Mutating a helical minibinder against a DUF4298 protein

The target is a DUF4298 domain-containing protein from Solobacterium, possibly a single domain of it.

Target sequence: MNKDTLGYLFLTYGKILWVITMKKKTKQVQRIETMEANMNEVTAVLEETIKATKKLKRVMKKYDAVSKYYSSQDWFDDAQAHSAGKLPEDLVCGVLSEDLAYNMFGNMYQYALSQLEFVTNFLKKH

Starting binder sequence: DKDRAIRLLEAFLEVLEKKIGKGQDQFIPLYEKAQKALDAVRAEKAAEEASGGSDPEEVFRRRQELFDSSMSSLMDLIMS

Predicted complex (target, then binder):
């Protein structure tokens, strides 16, 4: 092999090695970018979930008050007054509906069970 | 509903037992809350099944008390 032929092979080998290195680096960069985006989305959703959970914790006293009212004599008296047309016409009385408060209680129960299922699966895996 | 709650609480307790058995003692308070919630739901279900010959107003009031207790225990567990 003369010097000119060896120089050509050396330059060609260098280009081939550079192309192989670039393919590996590009694949590595793509993997990192995908995982970074995944981490950012998980982080953002978790932050919003934590905020919502804090709000729910703060309103539980109000939930308890509605629950106590719904089973009280006051609720029945107020519902009777509504049916008799004795309440102001512009008063929002959804809480006197048999359905709205009952559905809220049921939704809270199903939410609690869904959260229990989620936490169980999470802890089982990790 | 109560059957589903019982099954989910039993599965949760099983997972916590395995973690505590591996020395992860930080789960003991959660295990105690989950057991309390399971006991409350079982009591509510038993009260429902036993109501056939009892005074309807007393049955309703007791079932409301047990529902409030089980809901409180379940929410305490979930919010912990």
């Amino acid at each position: 092999m003369n010097k000119d032929t060896l120089g050509y092979l050396f330059l060609t080998y260098g280009k081939i090695l550079w192309v192989i290195t670039m393919k590996k680096k590009t694949k590595q960069v793509q993997r990192i970018e995908t995982m970074e985006a995944n981490m950012n989305e998980v982080t953002a959703v978790l932050e919003e979930t934590i905020k919502a959970t804090k709000k729910l914790k703060r309103v539980m006293k109000k939930y308890d008050a509605v629950s106590k009212y719904y089973s009280s004599q006051d609720w029945f008296d107020d519902a009777q007054a509504h049916s008799a047309g004795k309440l102001p016409e512009d008063l929002v009385c959804g809480v006197l509906s048999e359905d709205l408060a009952y559905n809220m209680f049921g939704n809270m129960y199903q939410y609690a069970l869904s959260q229990l299922e989620f936490v169980t699966n999470f802890l089982k895996k990790h | 509903d109560k059957d589903r709650a019982i099954r989910l609480l039993e599965a949760f307790l099983e997972v916590l037992e395995k973690k505590i058995g591996k020395g992860q003692d930080q789960f003991i308070p959660l295990y105690e809350k989950a057991q309390k919630a399971l006991d409350a739901v079982r009591a509510e279900k038993a009260a429902e099944e036993a109501s056939g010959g009892s005074d309807p107003e007393e049955v309703f009031r007791r079932r409301q008390e047990l529902f409030d207790s089980s809901m409180s225990s379940l929410m305490d567990l979930i919010m912990s």

All structures and binding effects described here are inferred by computation, not observed in experiments.

The first variant is D1S/M79L. Binder Asp1 grazes the target's Tyr109, Gln110 and Leu113, while binder Met79 rests on target Leu56 and Lys57 and makes a backbone hydrogen bond to the latter. Predicted affinity increases, and this variant becomes the parent sequence. The new residues keep the same partners, so the contacts do not explain the gain.

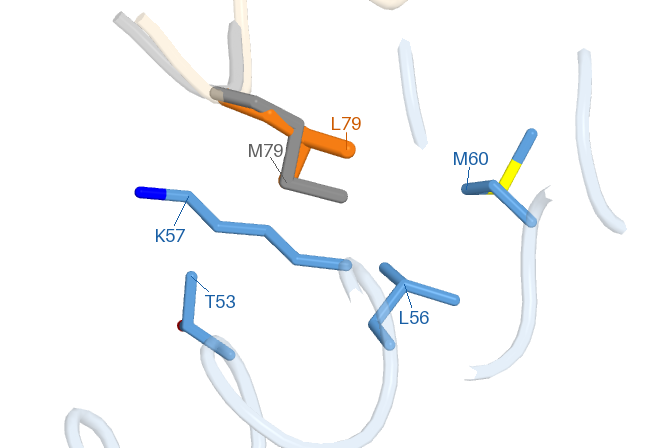
M79L beside target Thr53, Leu56, Lys57 and Met60, with the old side chain gray, the new one orange and the target's residues blue. Throughout, dashed lines are the polar contacts of just the one model drawn; the description keeps to bonds found in a majority of the models.

K2T/F60K alters Lys2, which brushes target Tyr109, and Phe60, which has no lasting contact. The predicted effect is positive, and both mutations are kept. Thr2 still only brushes the tyrosine, but Lys60 forms a salt bridge with target Glu98. Pairing that acidic group with a long, positive side chain is the likeliest source of the gain.

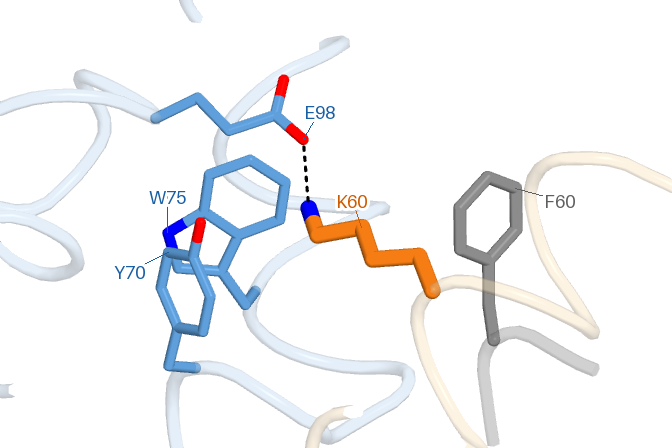
F60K near target Tyr70, Trp75 and Glu98, with the old binder overlaid on the new pose.

In V41A/Q64R/S73A/M75L, the original Val41 skims target Tyr109, Gln64 lies against target Tyr70 and Ser71, Ser73 has no regular partner, and Met75 lies on target Met60 and Met108. Computed binding is essentially unchanged, so the parent sequence stays. Leu75 retains only Met108, Arg64 just reaches Ser71, and neither alanine engages the target. These lost contacts seem to cost little.

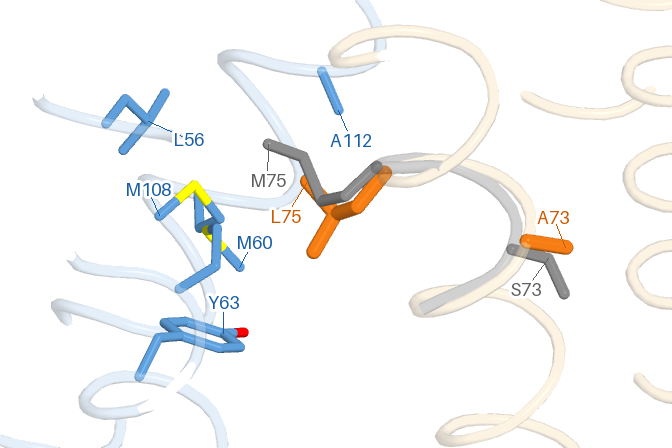
M75L and S73A, with target Leu56, Met60, Tyr63, Met108 and Ala112.

The next variant is S1I/L8R/D68H/I78F. Ser1 lies loosely by target Tyr109, and Asp68 hydrogen-bonds to target Ser67. Leu8 covers the target's Leu113, Leu116 and Glu117, and Ile78 its Ala112, Gln115 and Leu116. Predicted affinity decreases sharply, and the variant is dropped. Ile1 settles on Tyr109, and His68 and Phe78 keep the old partners. Arg8 loses Leu113 and pairs with Glu117, while binder Arg4 loses its own salt bridge to that residue. A charge on this leucine-rich surface is a plausible cause, though the other mutations may contribute.

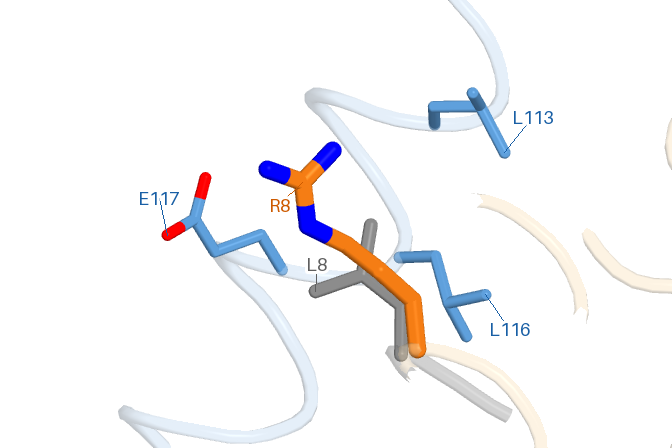
L8R with target Leu113, Leu116 and Glu117.

V41A/Q64R/S72R again replaces Val41, near target Tyr109, and Gln64, on target Tyr70 and Ser71, along with the unengaged Ser72. The calculation shows no clear preference, and the parent sequence is retained. Arg72 forms a salt bridge with target Asp64, but Ala41 and Arg64 hold no contact, and binder Asp68 loses its bond to target Ser67. Gains and losses may cancel.

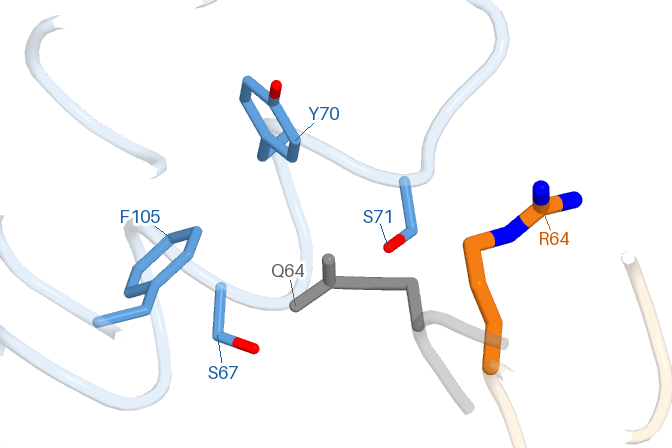
Q64R with target Ser67, Tyr70, Ser71 and Phe105.

A43K/V59A/Q64R/S70M combines the same Gln64 mutation with changes at three binder positions that lack stable contacts. Computed binding goes up, giving a new parent sequence. Met70 now lies on target Tyr109, and binder Ser1 gains a backbone hydrogen bond to that residue. Arg64 rests on target Ser71, while Lys43 and Ala59 stay clear. Methionine suits an aromatic surface, and since Q64R has also appeared in neutral variants, Met70 is the more likely contributor.

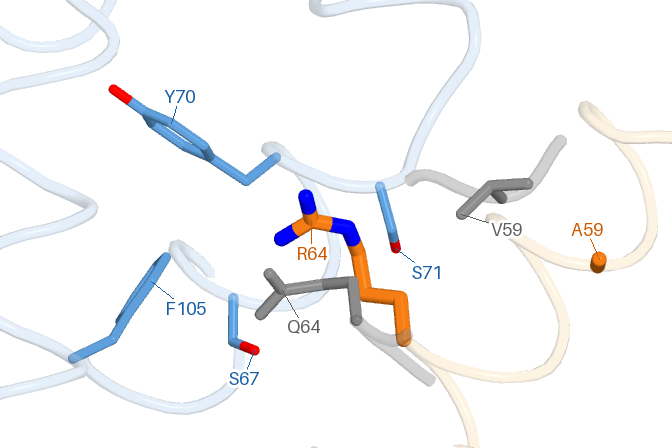
Q64R and V59A, with target Ser67, Tyr70, Ser71 and Phe105.

D68N/M75F changes Asp68, bonded to target Ser67, and Met75, seated on target Met60 and Met108. The predicted effect is neutral, and neither mutation is kept. Asn68 preserves the bond, and Phe75 extends to target Tyr111 and Ala112. Binder Ile78, however, exchanges target Leu116 for Tyr111, so the ring may rearrange the packing without improving it.

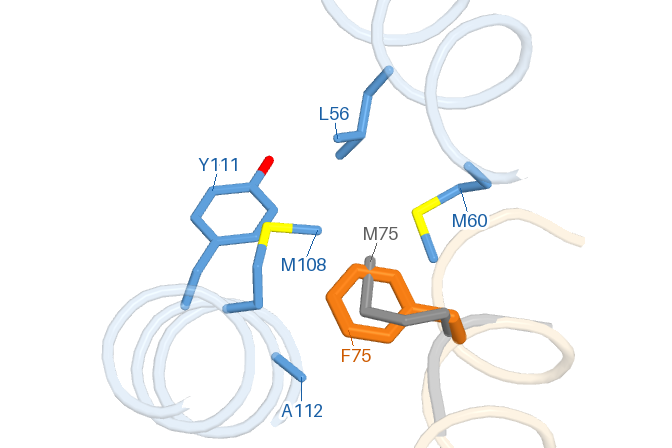
M75F among target Leu56, Met60, Met108, Tyr111 and Ala112.

R4A/R64E/D68N/M71A replaces Arg4, which touches target Leu113 and pairs with Glu117; Arg64, on target Ser71; Asp68, bonded to target Ser67; and Met71, on target Met108 and Tyr109. It is disfavored by the calculation and set aside. Asn68 adds a bond to the Ser67 backbone, but Ala4 loses contact, and Glu64 and Ala71 hardly reach the target. The alanines remove a salt bridge and a hydrophobic contact, either of which could explain the decline.

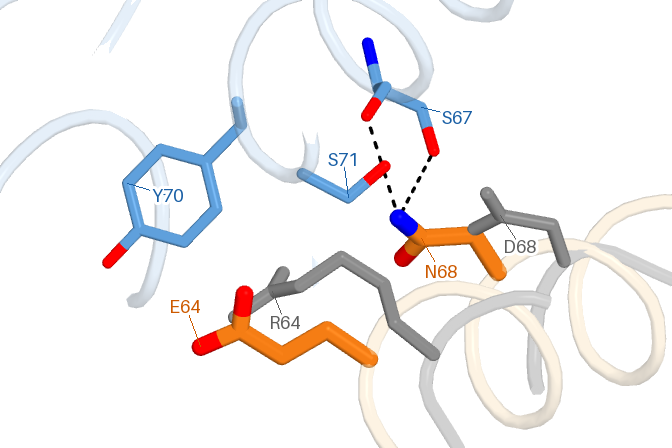
D68N and R64E beside target Ser67, Tyr70 and Ser71.

In T2F/L16M/K19T/M75L, the outgoing Thr2 and Leu16 graze target Tyr109 and Leu123, respectively, and Met75 sits on target Met60 and Met108. Lys19 lies along target Leu123 and hydrogen-bonds to the backbones of Leu123 and His126. The predicted effect is strongly negative, so the parent sequence stands. Phe2, Met16 and Leu75 keep the old contacts, but Thr19 makes none, and binder Phe27 leaves Leu123. Threonine is probably too short to hold the end of the target helix as lysine does.

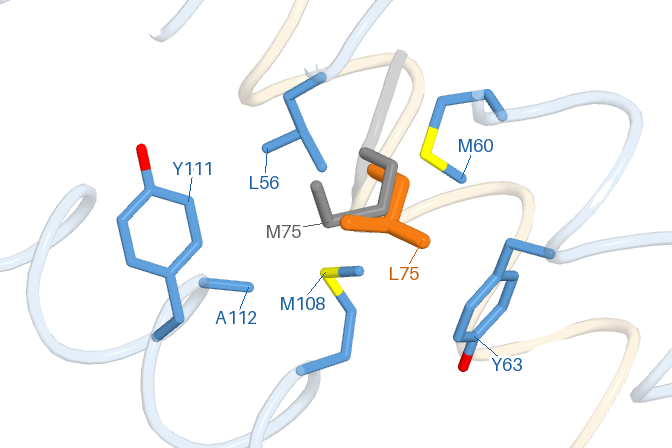
M75L with target Leu56, Met60, Tyr63, Met108, Tyr111 and Ala112.

S1D/I78F involves Ser1, with its backbone bond to target Tyr109, and Ile78, on target Ala112, Gln115 and Leu116. Computed binding goes down, and the variant is discarded. Asp1 loses the bond, and Phe78 keeps only Leu116. The ring may fit less well than isoleucine, although this effect cannot be separated from that of the aspartate.

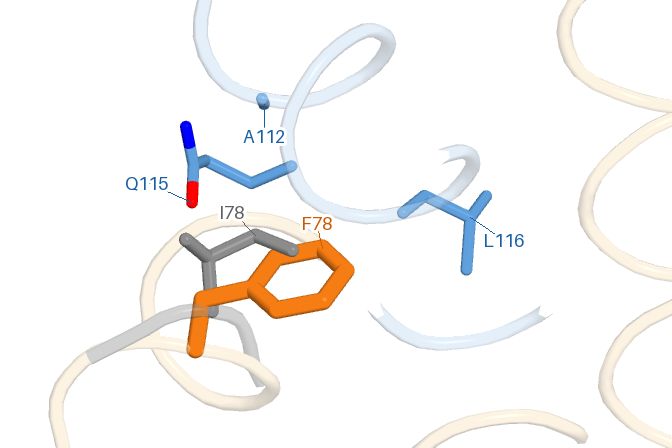
I78F with target Ala112, Gln115 and Leu116.

L8A/L77Y changes Leu8, spread over target Leu113, Leu116 and Glu117, and Leu77, at the edge of Leu116. Predicted affinity falls steeply, and the parent sequence remains. Ala8 reaches only Leu116, Tyr77 has no partner, and binder Phe12 loses target Val119. Both variants that remove Leu8 fare very poorly in the calculation, suggesting that this patch needs a substantial nonpolar side chain.

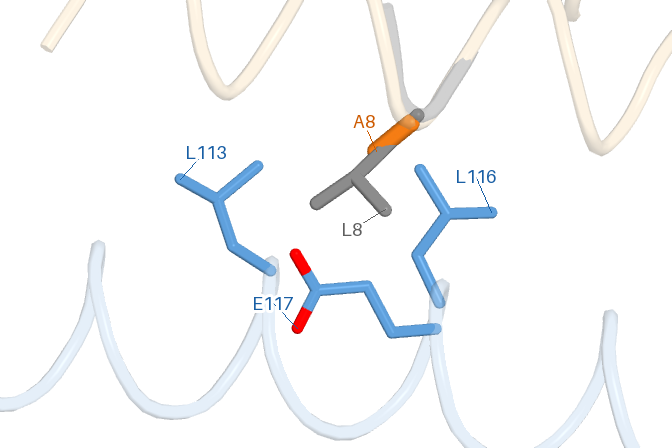
L8A beside target Leu113, Leu116 and Glu117.

R4V/I78V/L79F replaces Arg4, on target Leu113 and Glu117; Ile78, on target Ala112, Gln115 and Leu116; and Leu79, on target Lys57 and Met60. The calculation disfavors it, and it is not kept. Phe79 spreads to target Thr53 and Leu56, but Val4 cannot form the salt bridge and Val78 misses Leu116. Those losses probably outweigh any benefit from the ring.

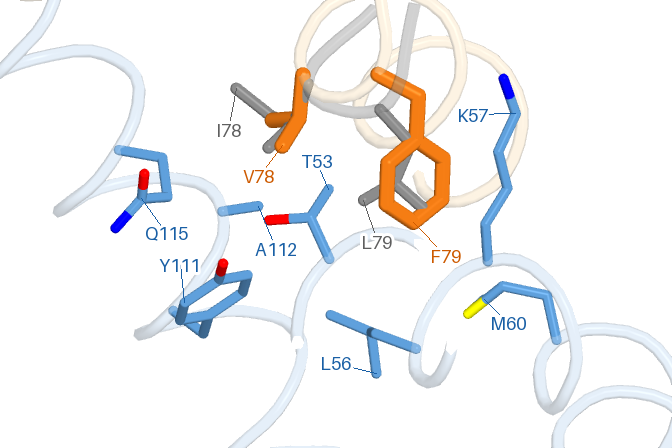
L79F and I78V, with target Thr53, Leu56, Lys57, Met60, Tyr111, Ala112 and Gln115.

E44L/D68N/S72R alters Asp68, bonded to target Ser67, and the unengaged Glu44 and Ser72. Predicted affinity increases, and this becomes the parent sequence. Leu44 and Arg72 have no persistent contacts, but Asn68 bonds to Ser67, including its backbone, and to target Ser71. Binder Glu57 and Lys60 also settle against target Phe76. An amide can both donate and accept hydrogen bonds, which suits these serines. Earlier D68N variants bring no predicted gain, however, so any benefit seems to depend on the accompanying residues.

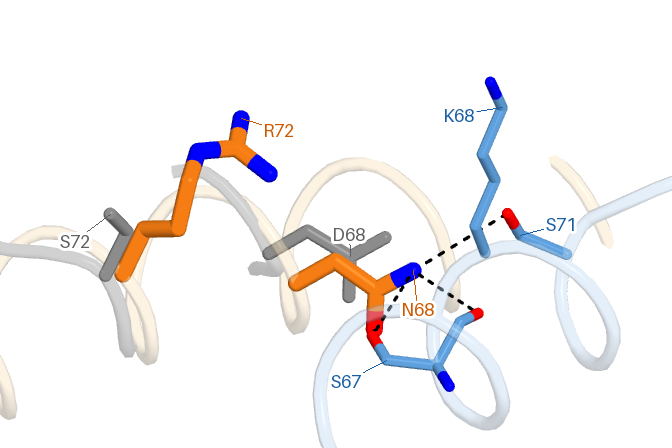
D68N and S72R, with target Ser67, Lys68 and Ser71.

L30Y/M75L changes Leu30, which has no regular target partner, and Met75, on target Met60 and Met108. Computed binding holds level, and the parent sequence is unchanged. Tyr30 makes no contact. Leu75 trades Met60 for target Tyr63 while binder Leu79 takes up Met60, so neighboring nonpolar residues appear able to share this surface.

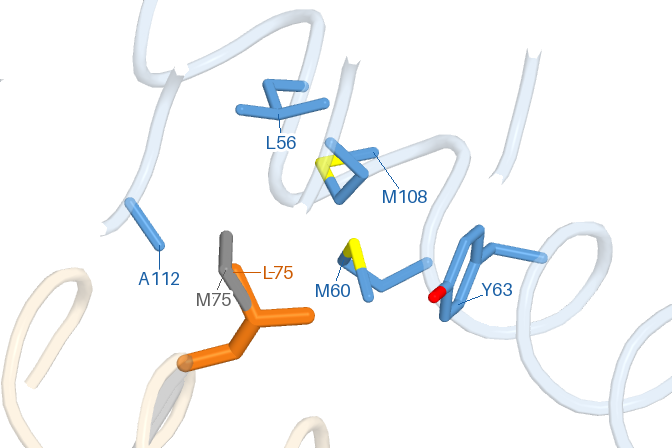
M75L near target Leu56, Met60, Tyr63, Met108 and Ala112.

S1D/R64L/M71F replaces Ser1, bonded to target Tyr109; Met71, on target Met108 and Tyr109; and Arg64. In the current parent sequence, this arginine hydrogen-bonds to target Tyr70, lies against Ser71 and Trp75, and pairs with Glu98. The predicted effect is negative, and the variant is dropped. Phe71 adds target Tyr63, but Asp1 loses its bond and Leu64 makes no contact. Leucine lacks arginine's reach, charge and hydrogen-bond donors, which probably accounts for part of the loss.

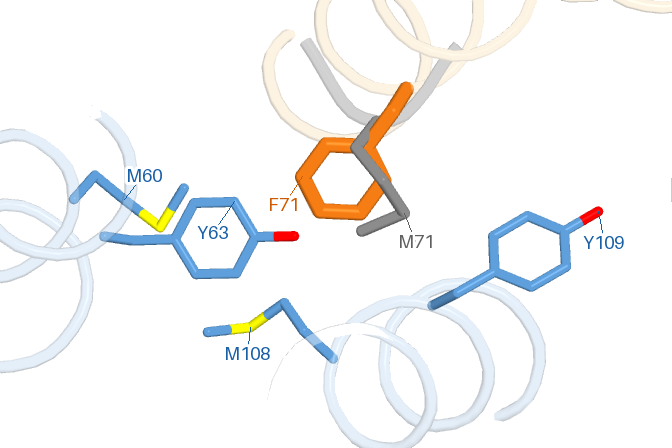
M71F with target Met60, Tyr63, Met108 and Tyr109.

R63L/E65R alters Arg63, without a stable partner, and Glu65, which skims target Ser71. Computed binding goes down, leaving the parent sequence in place. Leu63 meets target Tyr109 and Arg65 makes no contact, but the binder shifts position. Its Ser1 loses the bond to Tyr109, and its Arg4 leaves target Gln110 and Leu113. The new hydrophobic contact may come at the expense of the first helix's fit.

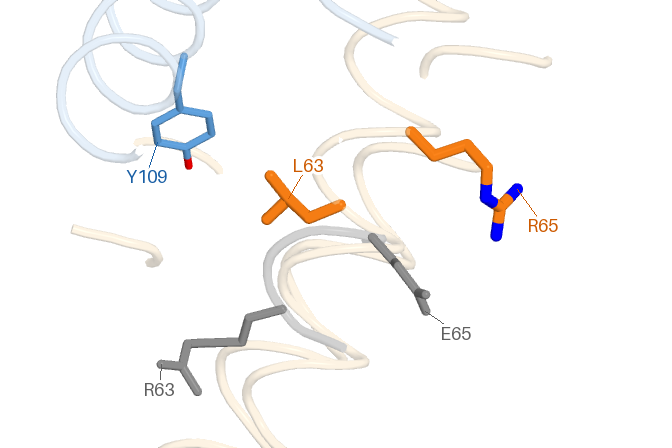
R63L and E65R with target Tyr109, the old binder superimposed on the new pose.

Q24E/E65R pairs the same Glu65 mutation, near target Ser71, with a change at Gln24, an unengaged loop residue. Predicted affinity is about the same, and the variant is not adopted. Glu24 stays clear and Arg65 only skims the serine. This points to R63L as the more likely cause of the preceding decline.

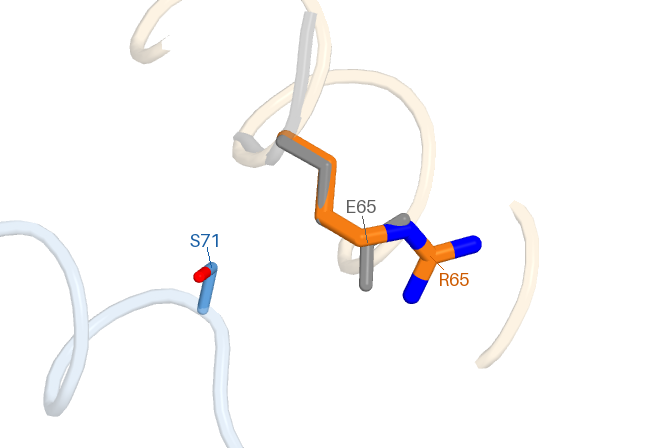
E65R beside target Ser71.

E65R/M75L again replaces Glu65, by target Ser71, and Met75, on target Met60 and Met108. The predicted effect is neutral, and the parent sequence stays. Arg65 remains marginal, Leu75 keeps Met108, and binder Leu79 covers target Leu56 and Met60. Both positions appear tolerant of these substitutions.

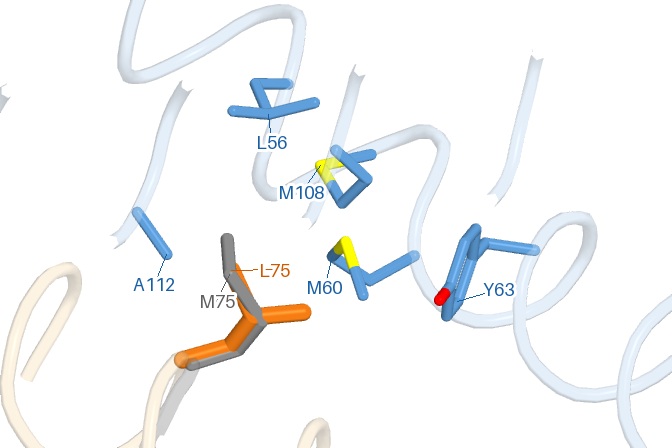
M75L among target Leu56, Met60, Tyr63, Met108 and Ala112.

The best design is therefore the E44L/D68N/S72R variant, which also carries D1S/M79L, K2T/F60K and A43K/V59A/Q64R/S70M. Its predicted binding is far better than that of the starting binder, and its interface is modelled with confidence.

Final binder sequence: STDRAIRLLEAFLEVLEKKIGKGQDQFIPLYEKAQKALDAVRKLKAAEEASGGSDPEEAKRRRRELFNSMMRSLMDLILS

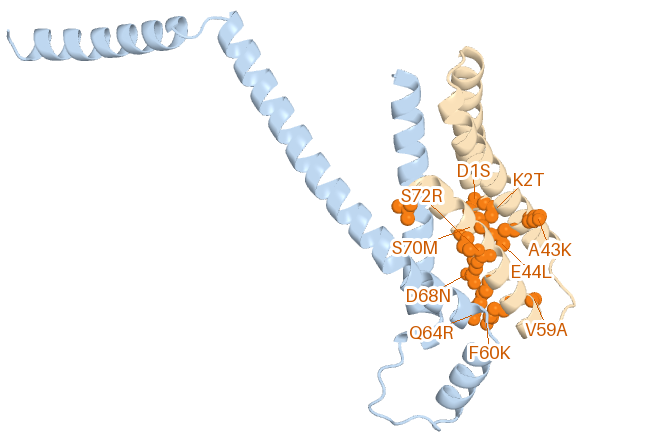
The final complex, with the target pale blue, the binder pale orange and side chains that differ from the start as orange spheres.

The predictions favor a nonpolar core along the target helix from Phe105 to Leu123. The binder's first helix supplies Ala5, Leu8, Leu9, Phe12 and Val15, and its third supplies Phe67, Met70, Met71, Leu74 and Ile78. Leucine at 8 and isoleucine at 78 appear to be the preferred shapes, while position 75, by target Met60 and Met108, accepts methionine, leucine or phenylalanine.

Around this core, the predictions favor long, basic binder residues: Arg4 for target Glu117, Lys19 for the backbone at target Leu123 and His126, and Lys60 and Arg64 for target Glu98 and its aromatic neighbors. Binder Ser1 and Asn68 add hydrogen bonds to target Tyr109 and to Ser67 and Ser71, respectively. The calculation disfavors variants that shrink or charge Leu8, shorten Arg4 or Lys19, remove the positive charge at 64, resize Ile78, restore aspartate at 1 or put leucine at 63. Because every variant combines mutations, each of these preferences remains an inference.